# Nanobody mutations against a DUF357 protein

The target is a DUF357 domain-containing protein from unclassified Candidatus Micrarchaeota.

Target sequence: MADKVAETRIKKDIVEFDLKYPKIVKRAGKRYGEILDLALRYRKDTEFFLEKKDYITAFGAINYGFGLMDAVEKIVEIEKR

Starting nanobody, numbered sequentially along the chain: QVKLEESGGGLVQAGGSLRLSCAASERLSSRYAVAWFRQAPGAEREFVAVIVLKYDIAYYADSVKGRFTISRDNAKVTVYLQMNNLKREDTAVYFCAVSESSLADLEPDSFDYWGQGTQVTVSS

Predicted starting complex, target first:
């Protein structure tokens, strides 16, 4: 029961990441590519740990990936002011 | 090279329903995303719905949430768009599109294969 809830939430987070990531790459260009590549690596790690049913590690990884991606989005927004 | 063929379009009264089908020429990889777009006369193509095949998770444009449902037939590699409570504003040519990457940003230029489109006309 709890494992199924965790699995579903992590899958939803992966999809949401995947929908957002290309938009951020387009807006940010190459300037922040190293950070965005790192975010993508955490997203890939999420999938690895999800497959091993390590939901705590997977959830941590996807949230860190979002944190990196969302930070780049905010920086780019501020720079365009 | 994936070929896509839409079907199920037509004329329907407001409040009615239609079910669109998108038949792929070959089995789609689980890595793919399949989307429906639509284009009204004089407008740009706009996103309607997408299904990410690996996780069977769907995402919808706000204008169609609660009325449209995207789904698939695993046995035949067909993707459907069930359209309920249709409105005049839903009148458009509906296109099925496939991205070979789940990292599609829901813009038309991020999709690799397109069908020819099927007309949906909602009369008042």
């Amino acid at each position: 029961m709890a494992d199924k809830v965790a699995e579903t939430r992590i899958k939803k987070d992966i999809v949401e990441f995947d929908l957002k990531y290309p938009k951020i790459v387009k807006r940010a260009g190459k300037r922040y590519g190293e950070i965005l590549d790192l975010a993508l690596r955490y997203r890939k790690d999420t999938e690895f740990f999800l497959e091993k049913k390590d939901y705590i590690t997977a959830f941590g990884a996807i949230n860190y990936g979002f944190g990196l991606m969302d930070a780049v989005e905010k920086i780019v927004e501020i720079e365009k002011r | 090279q994936v070929k896509l063929e839409e079907s199920g379009g037509g004329l329907v009264q407001a409040g009615g329903s239609l079910r669109l089908s998108c038949a792929a020429s070959e089995r789609l990889s689980s890595r793919y995303a399949v989307a429906w777009f639509r284009q009204a006369p004089g407008a740009e193509r706009e996103f309607v719905a997408v299904i990410v095949l690996k996780y069977d998770i769907a995402y919808y444009a706000d204008s169609v949430k609660g009325r449209f449902t995207i789904s698939r037939d695993n046995a035949k590699v067909t993707v459907y768009l069930q359209m309920n409570n249709l409105k005049r504003e839903d009148t458009a040519v509906y296109f099925c599109a496939v991205s070979e990457s789940s990292l599609a940003d829901l813009e038309p230029d991020s999709f690799d294969y397109w069908g020819q489109g099927t007309q949906v006309t909602v009369s008042s």

Every structure and effect on binding here is a model's prediction, presumably a reasonable guess, and none is measured.

## Lysine in place of Ser102

Ser102, in the nanobody's CDR3, hydrogen-bonds to target Asp18. With lysine there, the mutant is predicted to bind worse than the starting design, which remains the running best. The model cannot place it reliably. Lysine could pair with aspartate, but it may be too long here, or repelled by nearby target Arg43.

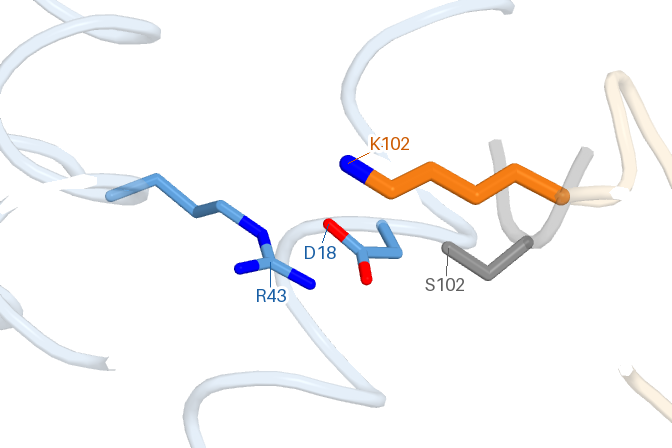
Lysine in place of Ser102 near target Asp18 and Arg43, with the old side chain gray, the new one orange and target residues blue. Only one of the repeated predictions is pictured each time, with dashes for its possible hydrogen bonds; only those that persist from model to model count as bonds in the text.

## Histidine in place of Val52, valine in place of Tyr59

In CDR2, Val52 rests against target Val15, and Tyr59 against target Leu19. The double mutant is superior by the score and becomes the running best. Both new residues keep those partners. Binder Tyr55 gains packing with target Glu47 and Leu50, and binder Ser102 a hydrogen bond to target Arg43. Redistributing bulk may seat the loops better, though neither mutation can be credited alone.

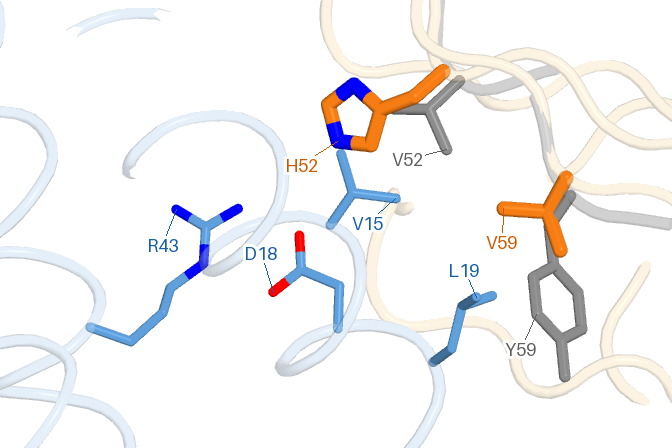
Histidine at 52 and valine at 59, with target Val15, Asp18, Leu19 and Arg43.

## Serine in place of Asp105, asparagine in place of Asp109

Both CDR3 aspartates form salt bridges with target Lys26, and Asp105 also lies against target Lys23. Replacing them brings a large predicted loss, and both are retained. No dependable binding arrangement emerges, probably because neutral side chains leave this positive patch without a countercharge.

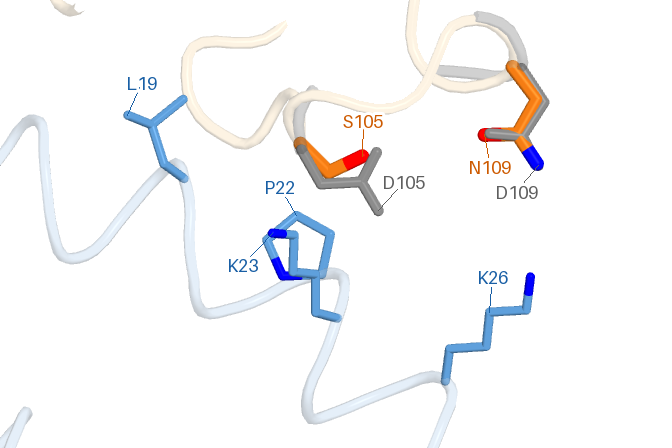
Serine at 105 and asparagine at 109, with target Leu19, Pro22, Lys23 and Lys26.

## Asparagine in place of both Leu103 and Asp105

CDR3's Leu103 nestles against target Asp18, Tyr21 and Leu40, while Asp105 meets target Lys23 and Lys26. This mutant is far inferior by the score and is dropped. Its position on the target is uncertain. Losing a hydrophobic anchor and losing a salt bridge could each be responsible.

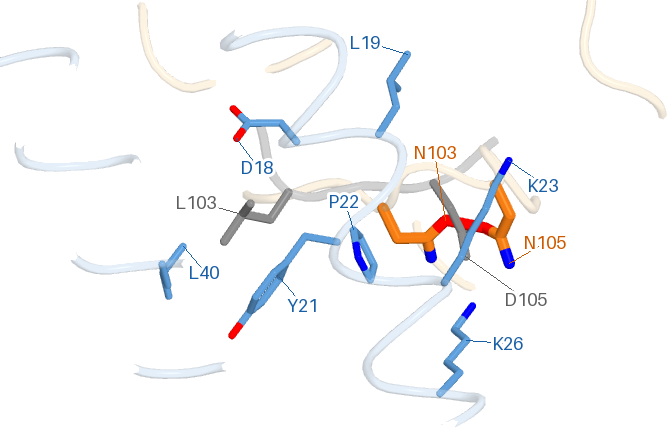
Asparagines at 103 and 105, overlaid on the earlier pose near target Asp18, Tyr21, Lys26 and Leu40.

## Arginine in place of Tyr32

Tyr32, in CDR1, has no consistent contact with the target. Arginine gives a predicted gain and joins the running best. It has no regular partner either, and a salt bridge between binder Lys54 and target Glu51 disappears, so the contacts do not explain the gain.

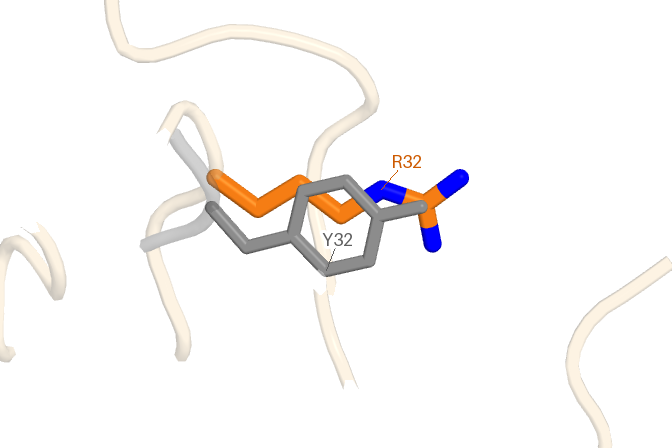
Arginine in place of Tyr32, with no target residue close enough to draw.

## Asparagine in place of Ser102, glycine in place of Asp105

Ser102 now hydrogen-bonds to target Asp18 and Arg43, while Asp105 touches target Pro22 and pairs with Lys26. The mutant is predicted to bind much worse, and neither mutation is kept. Asn102 holds only the Asp18 bond, and Gly105 just grazes target Leu19 and Pro22. Weakening two CDR3 attachments at once is the likely cost.

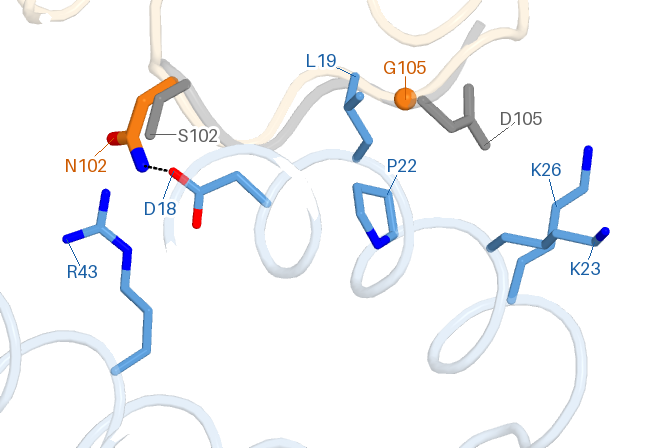
Asparagine at 102 and glycine at 105, with target Asp18, Pro22, Lys26 and Arg43.

## Glycine in place of Asp105

Here only Asp105, the partner of target Pro22 and Lys26, changes. The result is a predicted loss, so aspartate stays. Glycine merely brushes target Asp18, Leu19 and Pro22. Binder His52 gains a hydrogen bond to target Asp18 and binder Lys54 regains target Glu51, but these apparently cannot replace the missing salt bridge.

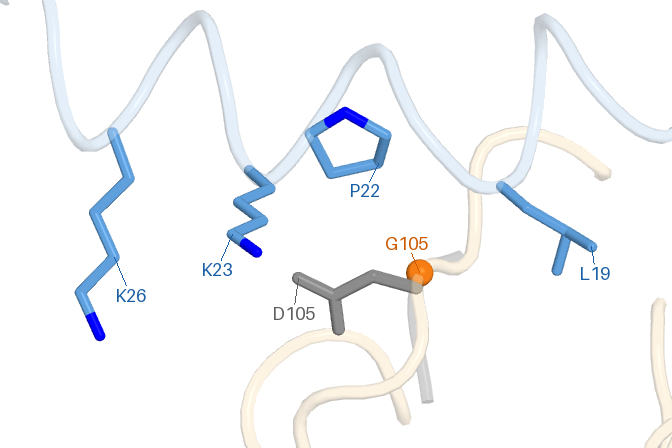
Glycine in place of Asp105, with target Leu19, Pro22, Lys23 and Lys26.

## Asparagine in place of Ser102

This mutant changes only the serine linking target Asp18 and Arg43. It is inferior by the score and is set aside. Asn102 leans on Asp18 but makes neither hydrogen bond, suggesting that the short hydroxyl fits better in this setting. Each half of the earlier pairing with Gly105 thus carries its own cost.

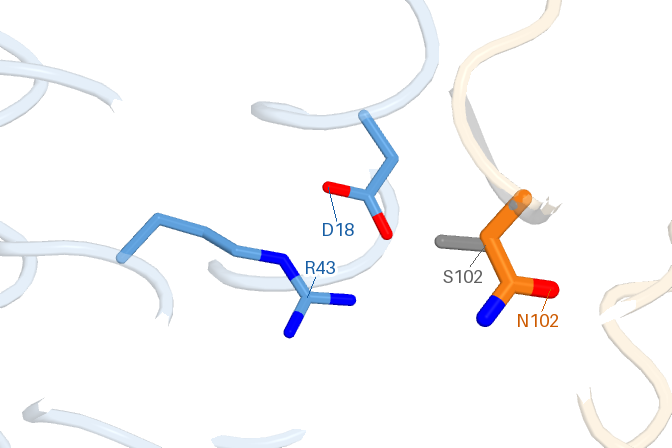
Asparagine in place of Ser102, with target Asp18 and Arg43.

## Asparagine in place of Glu100, glycine in place of Asp105

Glu100 in CDR3 has no lasting target contact, whereas Asp105 engages target Pro22 and Lys26. The pair is predicted to bind worse, leaving the running best unchanged. Asn100 finds no partner, Gly105 only skims the surface, and binder Lys54 again reaches target Glu51. The outcome resembles that of glycine alone, so the lost salt bridge probably accounts for it.

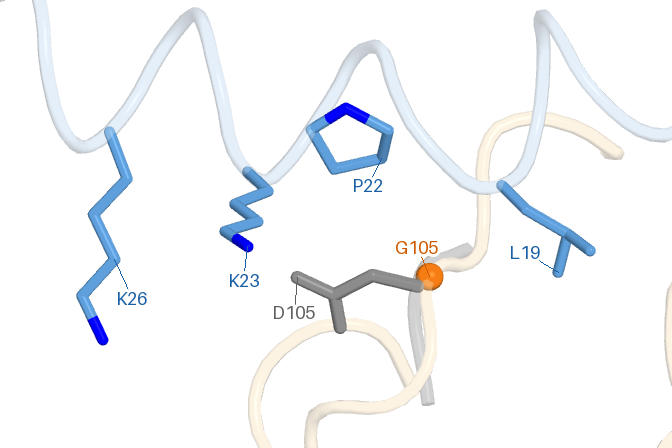
Glycine in place of Asp105 in the double mutant, with target Leu19, Pro22, Lys23 and Lys26.

## Histidine in place of Lys54

Lys54 in CDR2 forms a salt bridge with target Glu47. Histidine brings a predicted loss and is not adopted. It hardly reaches Glu47, and being shorter and mostly uncharged, it is probably a poor partner for the carboxylate.

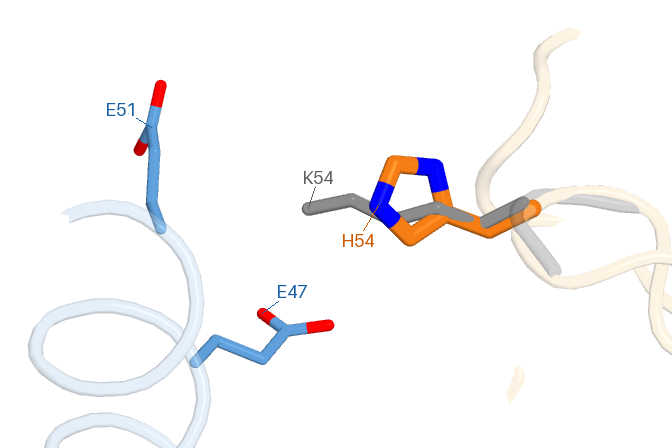
Histidine in place of Lys54, with target Glu47 and Glu51.

## Asparagine in place of both Ala33 and Ser102

Ala33 in CDR1 makes no regular target contact, and Ser102 bonds to target Asp18 and Arg43. This combination is superior by the score and becomes the running best. Asn33 lightly touches target Leu19, and Asn102 lightly touches target Asp18. Binder Val50 now packs against Leu19, while binder His52 both contacts and hydrogen-bonds to Asp18.

Since Asn102 alone is a predicted loss, Asn33 appears to make the difference, perhaps by settling CDR2 against the helix. Whether it needs Asn102 is untested.

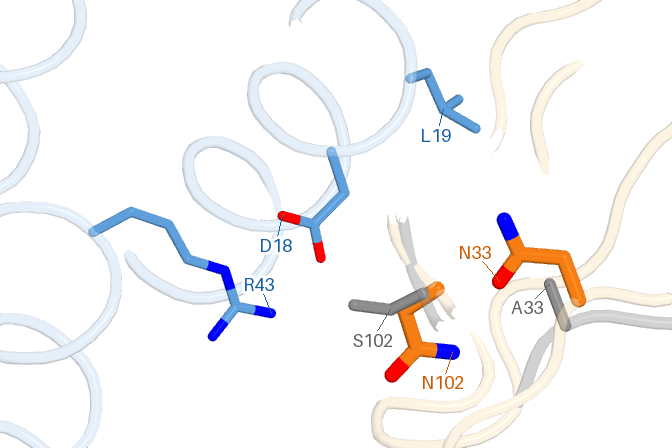
Asparagines at 33 and 102, with target Asp18, Leu19 and Arg43.

## Methionine in place of Ala104

Ala104 in CDR3 shares a backbone-to-backbone hydrogen bond with target Asp18. With methionine, the mutant is predicted to bind far worse, so alanine stays. Met104 keeps that bond and presses against target Val15, Asp18 and Leu19, and binder Tyr55 gains contact with target Glu47. However, binder Val50 loses Leu19 and binder His52 loses Asp18. The larger side chain seems to crowd out its neighbors.

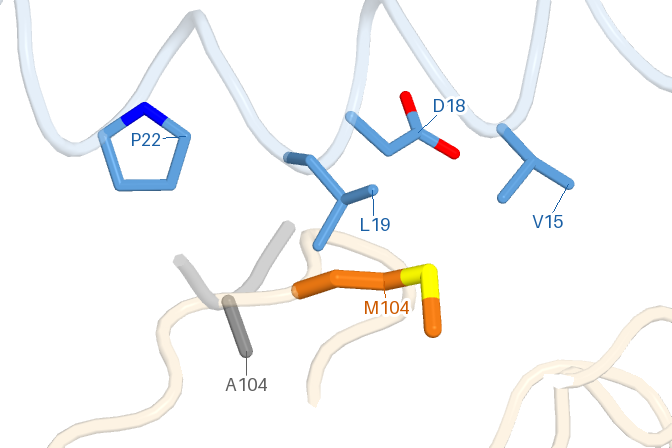
Methionine in place of Ala104, with target Val15, Asp18, Leu19 and Pro22.

## Leucine in place of Asp105, glycine in place of Leu106

Asp105 now touches target Pro22 and Lys23, hydrogen-bonds to the Lys23 backbone and pairs with Lys26. Its neighbor Leu106 covers target Leu19. The predicted loss is large, and the mutant is discarded. The model settles on no trustworthy complex, plausibly because leucine cannot make the polar bonds and glycine leaves Leu19 less covered.

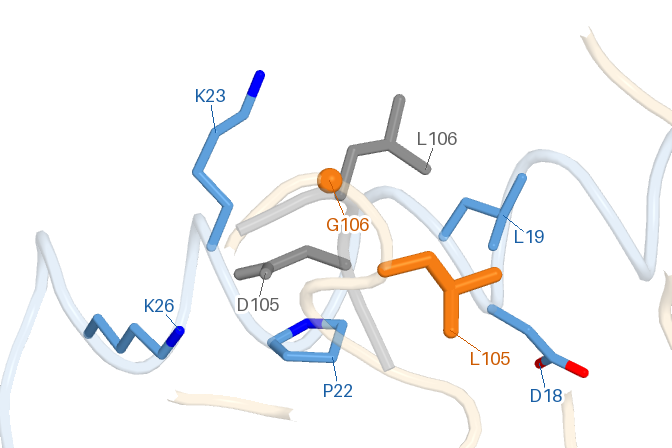
Leucine at 105 and glycine at 106, overlaid on the earlier pose near target Leu19, Pro22, Lys23 and Lys26.

## Proline in place of Lys54

Lys54 still pairs with target Glu47. The proline mutant is far inferior by the score and goes no further. Pro54 has no steady partner, although binder Arg31 takes up a salt bridge with Glu47. Binder Val50, His52 and Tyr55 lose packing with target Leu19, Asp18 and Val15, respectively. Beyond removing the charge, proline may distort CDR2.

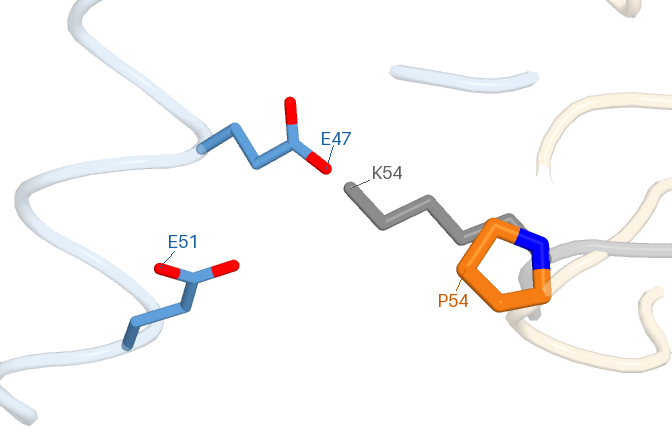
Proline in place of Lys54, with target Glu47 and Glu51.

## Valine in place of His52, tyrosine in place of Val59

His52 contacts target Val15 and hydrogen-bonds to Asp18, and Val59 rests on target Leu19. Restoring the starting residues gives a large predicted loss, so His52 and Val59 remain. The docking becomes uncertain. Valine cannot supply the Asp18 bond, and tyrosine may be too bulky for the remodeled interface, but the two effects are not separated.

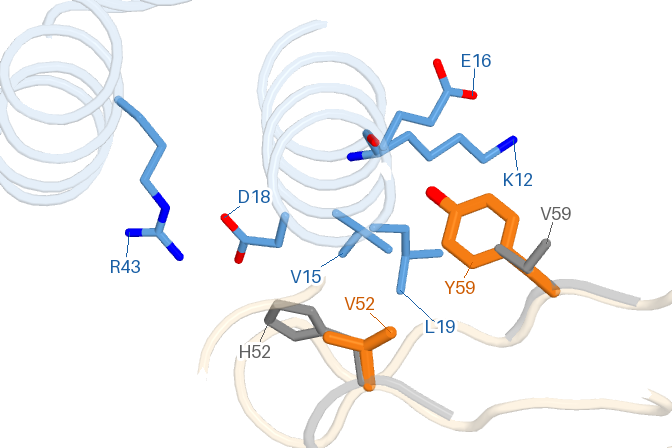
Valine at 52 and tyrosine at 59, overlaid on the earlier pose near target Val15, Asp18 and Leu19.

## Glutamate in place of Ser101, serine in place of Asn102

In CDR3, Ser101 has no persistent target contact and Asn102 only grazes target Asp18. This mutant is predicted to bind much worse and is not carried forward. Ser102 recovers its hydrogen bond to Asp18, while Glu101 finds no partner. Binder Val50 loses target Leu19, and binder His52 loses Asp18. Extra negative charge near Asp18 may be unfavorable, or serine may compete with His52 for it.

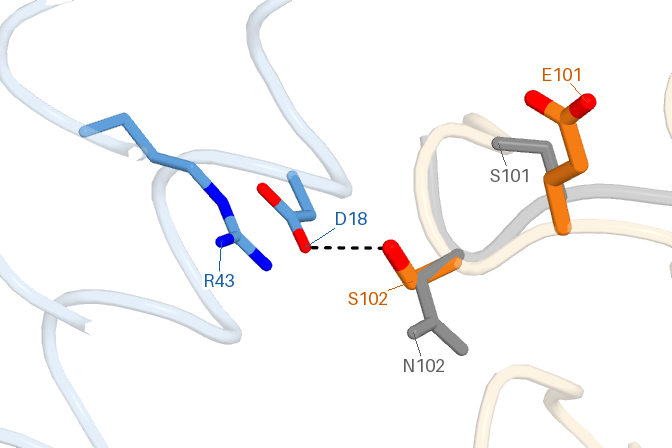
Glutamate at 101 and serine at 102, with target Asp18 and Arg43.

## Leucine in place of Ile57, threonine in place of Val59

In CDR2, Ile57 lies across target Lys11, Lys12 and Val15, and Val59 meets target Leu19. The mutant is about level by the score, and the running best stands. Both replacements keep the same partners, probably because their sizes are similar. Binder Val50 and His52 lose some packing and binder Asp105 loses its bond to the target Lys23 backbone, without evident cost.

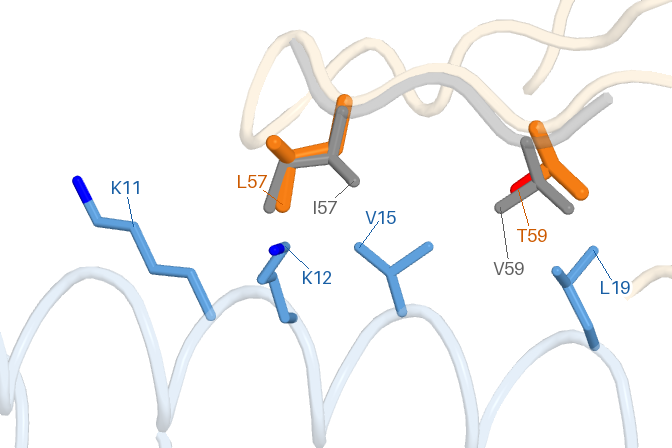
Leucine at 57 and threonine at 59, with target Lys11, Lys12, Val15 and Leu19.

## What the target wants from a binder

The best design overall carries Arg32, Asn33, His52, Val59 and Asn102. It is far superior to the start by the score, and its interface is modeled with confidence.

Final nanobody: QVKLEESGGGLVQAGGSLRLSCAASERLSSRRNVAWFRQAPGAEREFVAVIHLKYDIAVYADSVKGRFTISRDNAKVTVYLQMNNLKREDTAVYFCAVSESNLADLEPDSFDYWGQGTQVTVSS

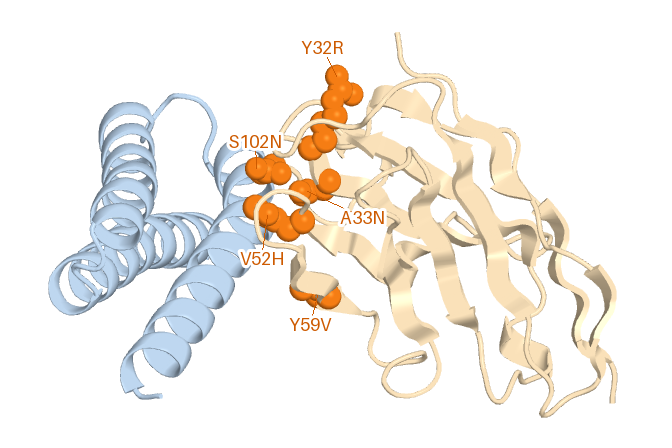
The final complex, with the target pale blue, the binder pale orange and the side chains that differ from the start as orange spheres.

The predictions favor hydrophobic cover along the target's helices. Binder Val50, Val59 and Leu106 surround target Leu19. Binder Tyr55 and Ile57 cover target Lys11 and Val15, with Tyr55 also bonding to target Glu47, and binder Leu103 reaches target Tyr21 and Leu40. Similar-sized replacements at 57 and 59 are tolerated together.

They also favor matching charges on either side: binder Lys54 against target Glu47, and binder Asp105 and Asp109 against target Lys26, supported by a hydrogen bond from binder Ser110. Target Asp18 is best served by binder His52 and the backbone of a small residue at 104. Arg32 helps for unexplained reasons, and Asn102 is favored only alongside Asn33.

The changes to avoid, by these predictions, are removing the charge at 54 or 105, adding bulk at 104, placing lysine at 102 and restoring Val52 with Tyr59. Mutations at 103, 106 and 109 fare poorly too, but each comes with the loss of Asp105, so their separate importance is uncertain.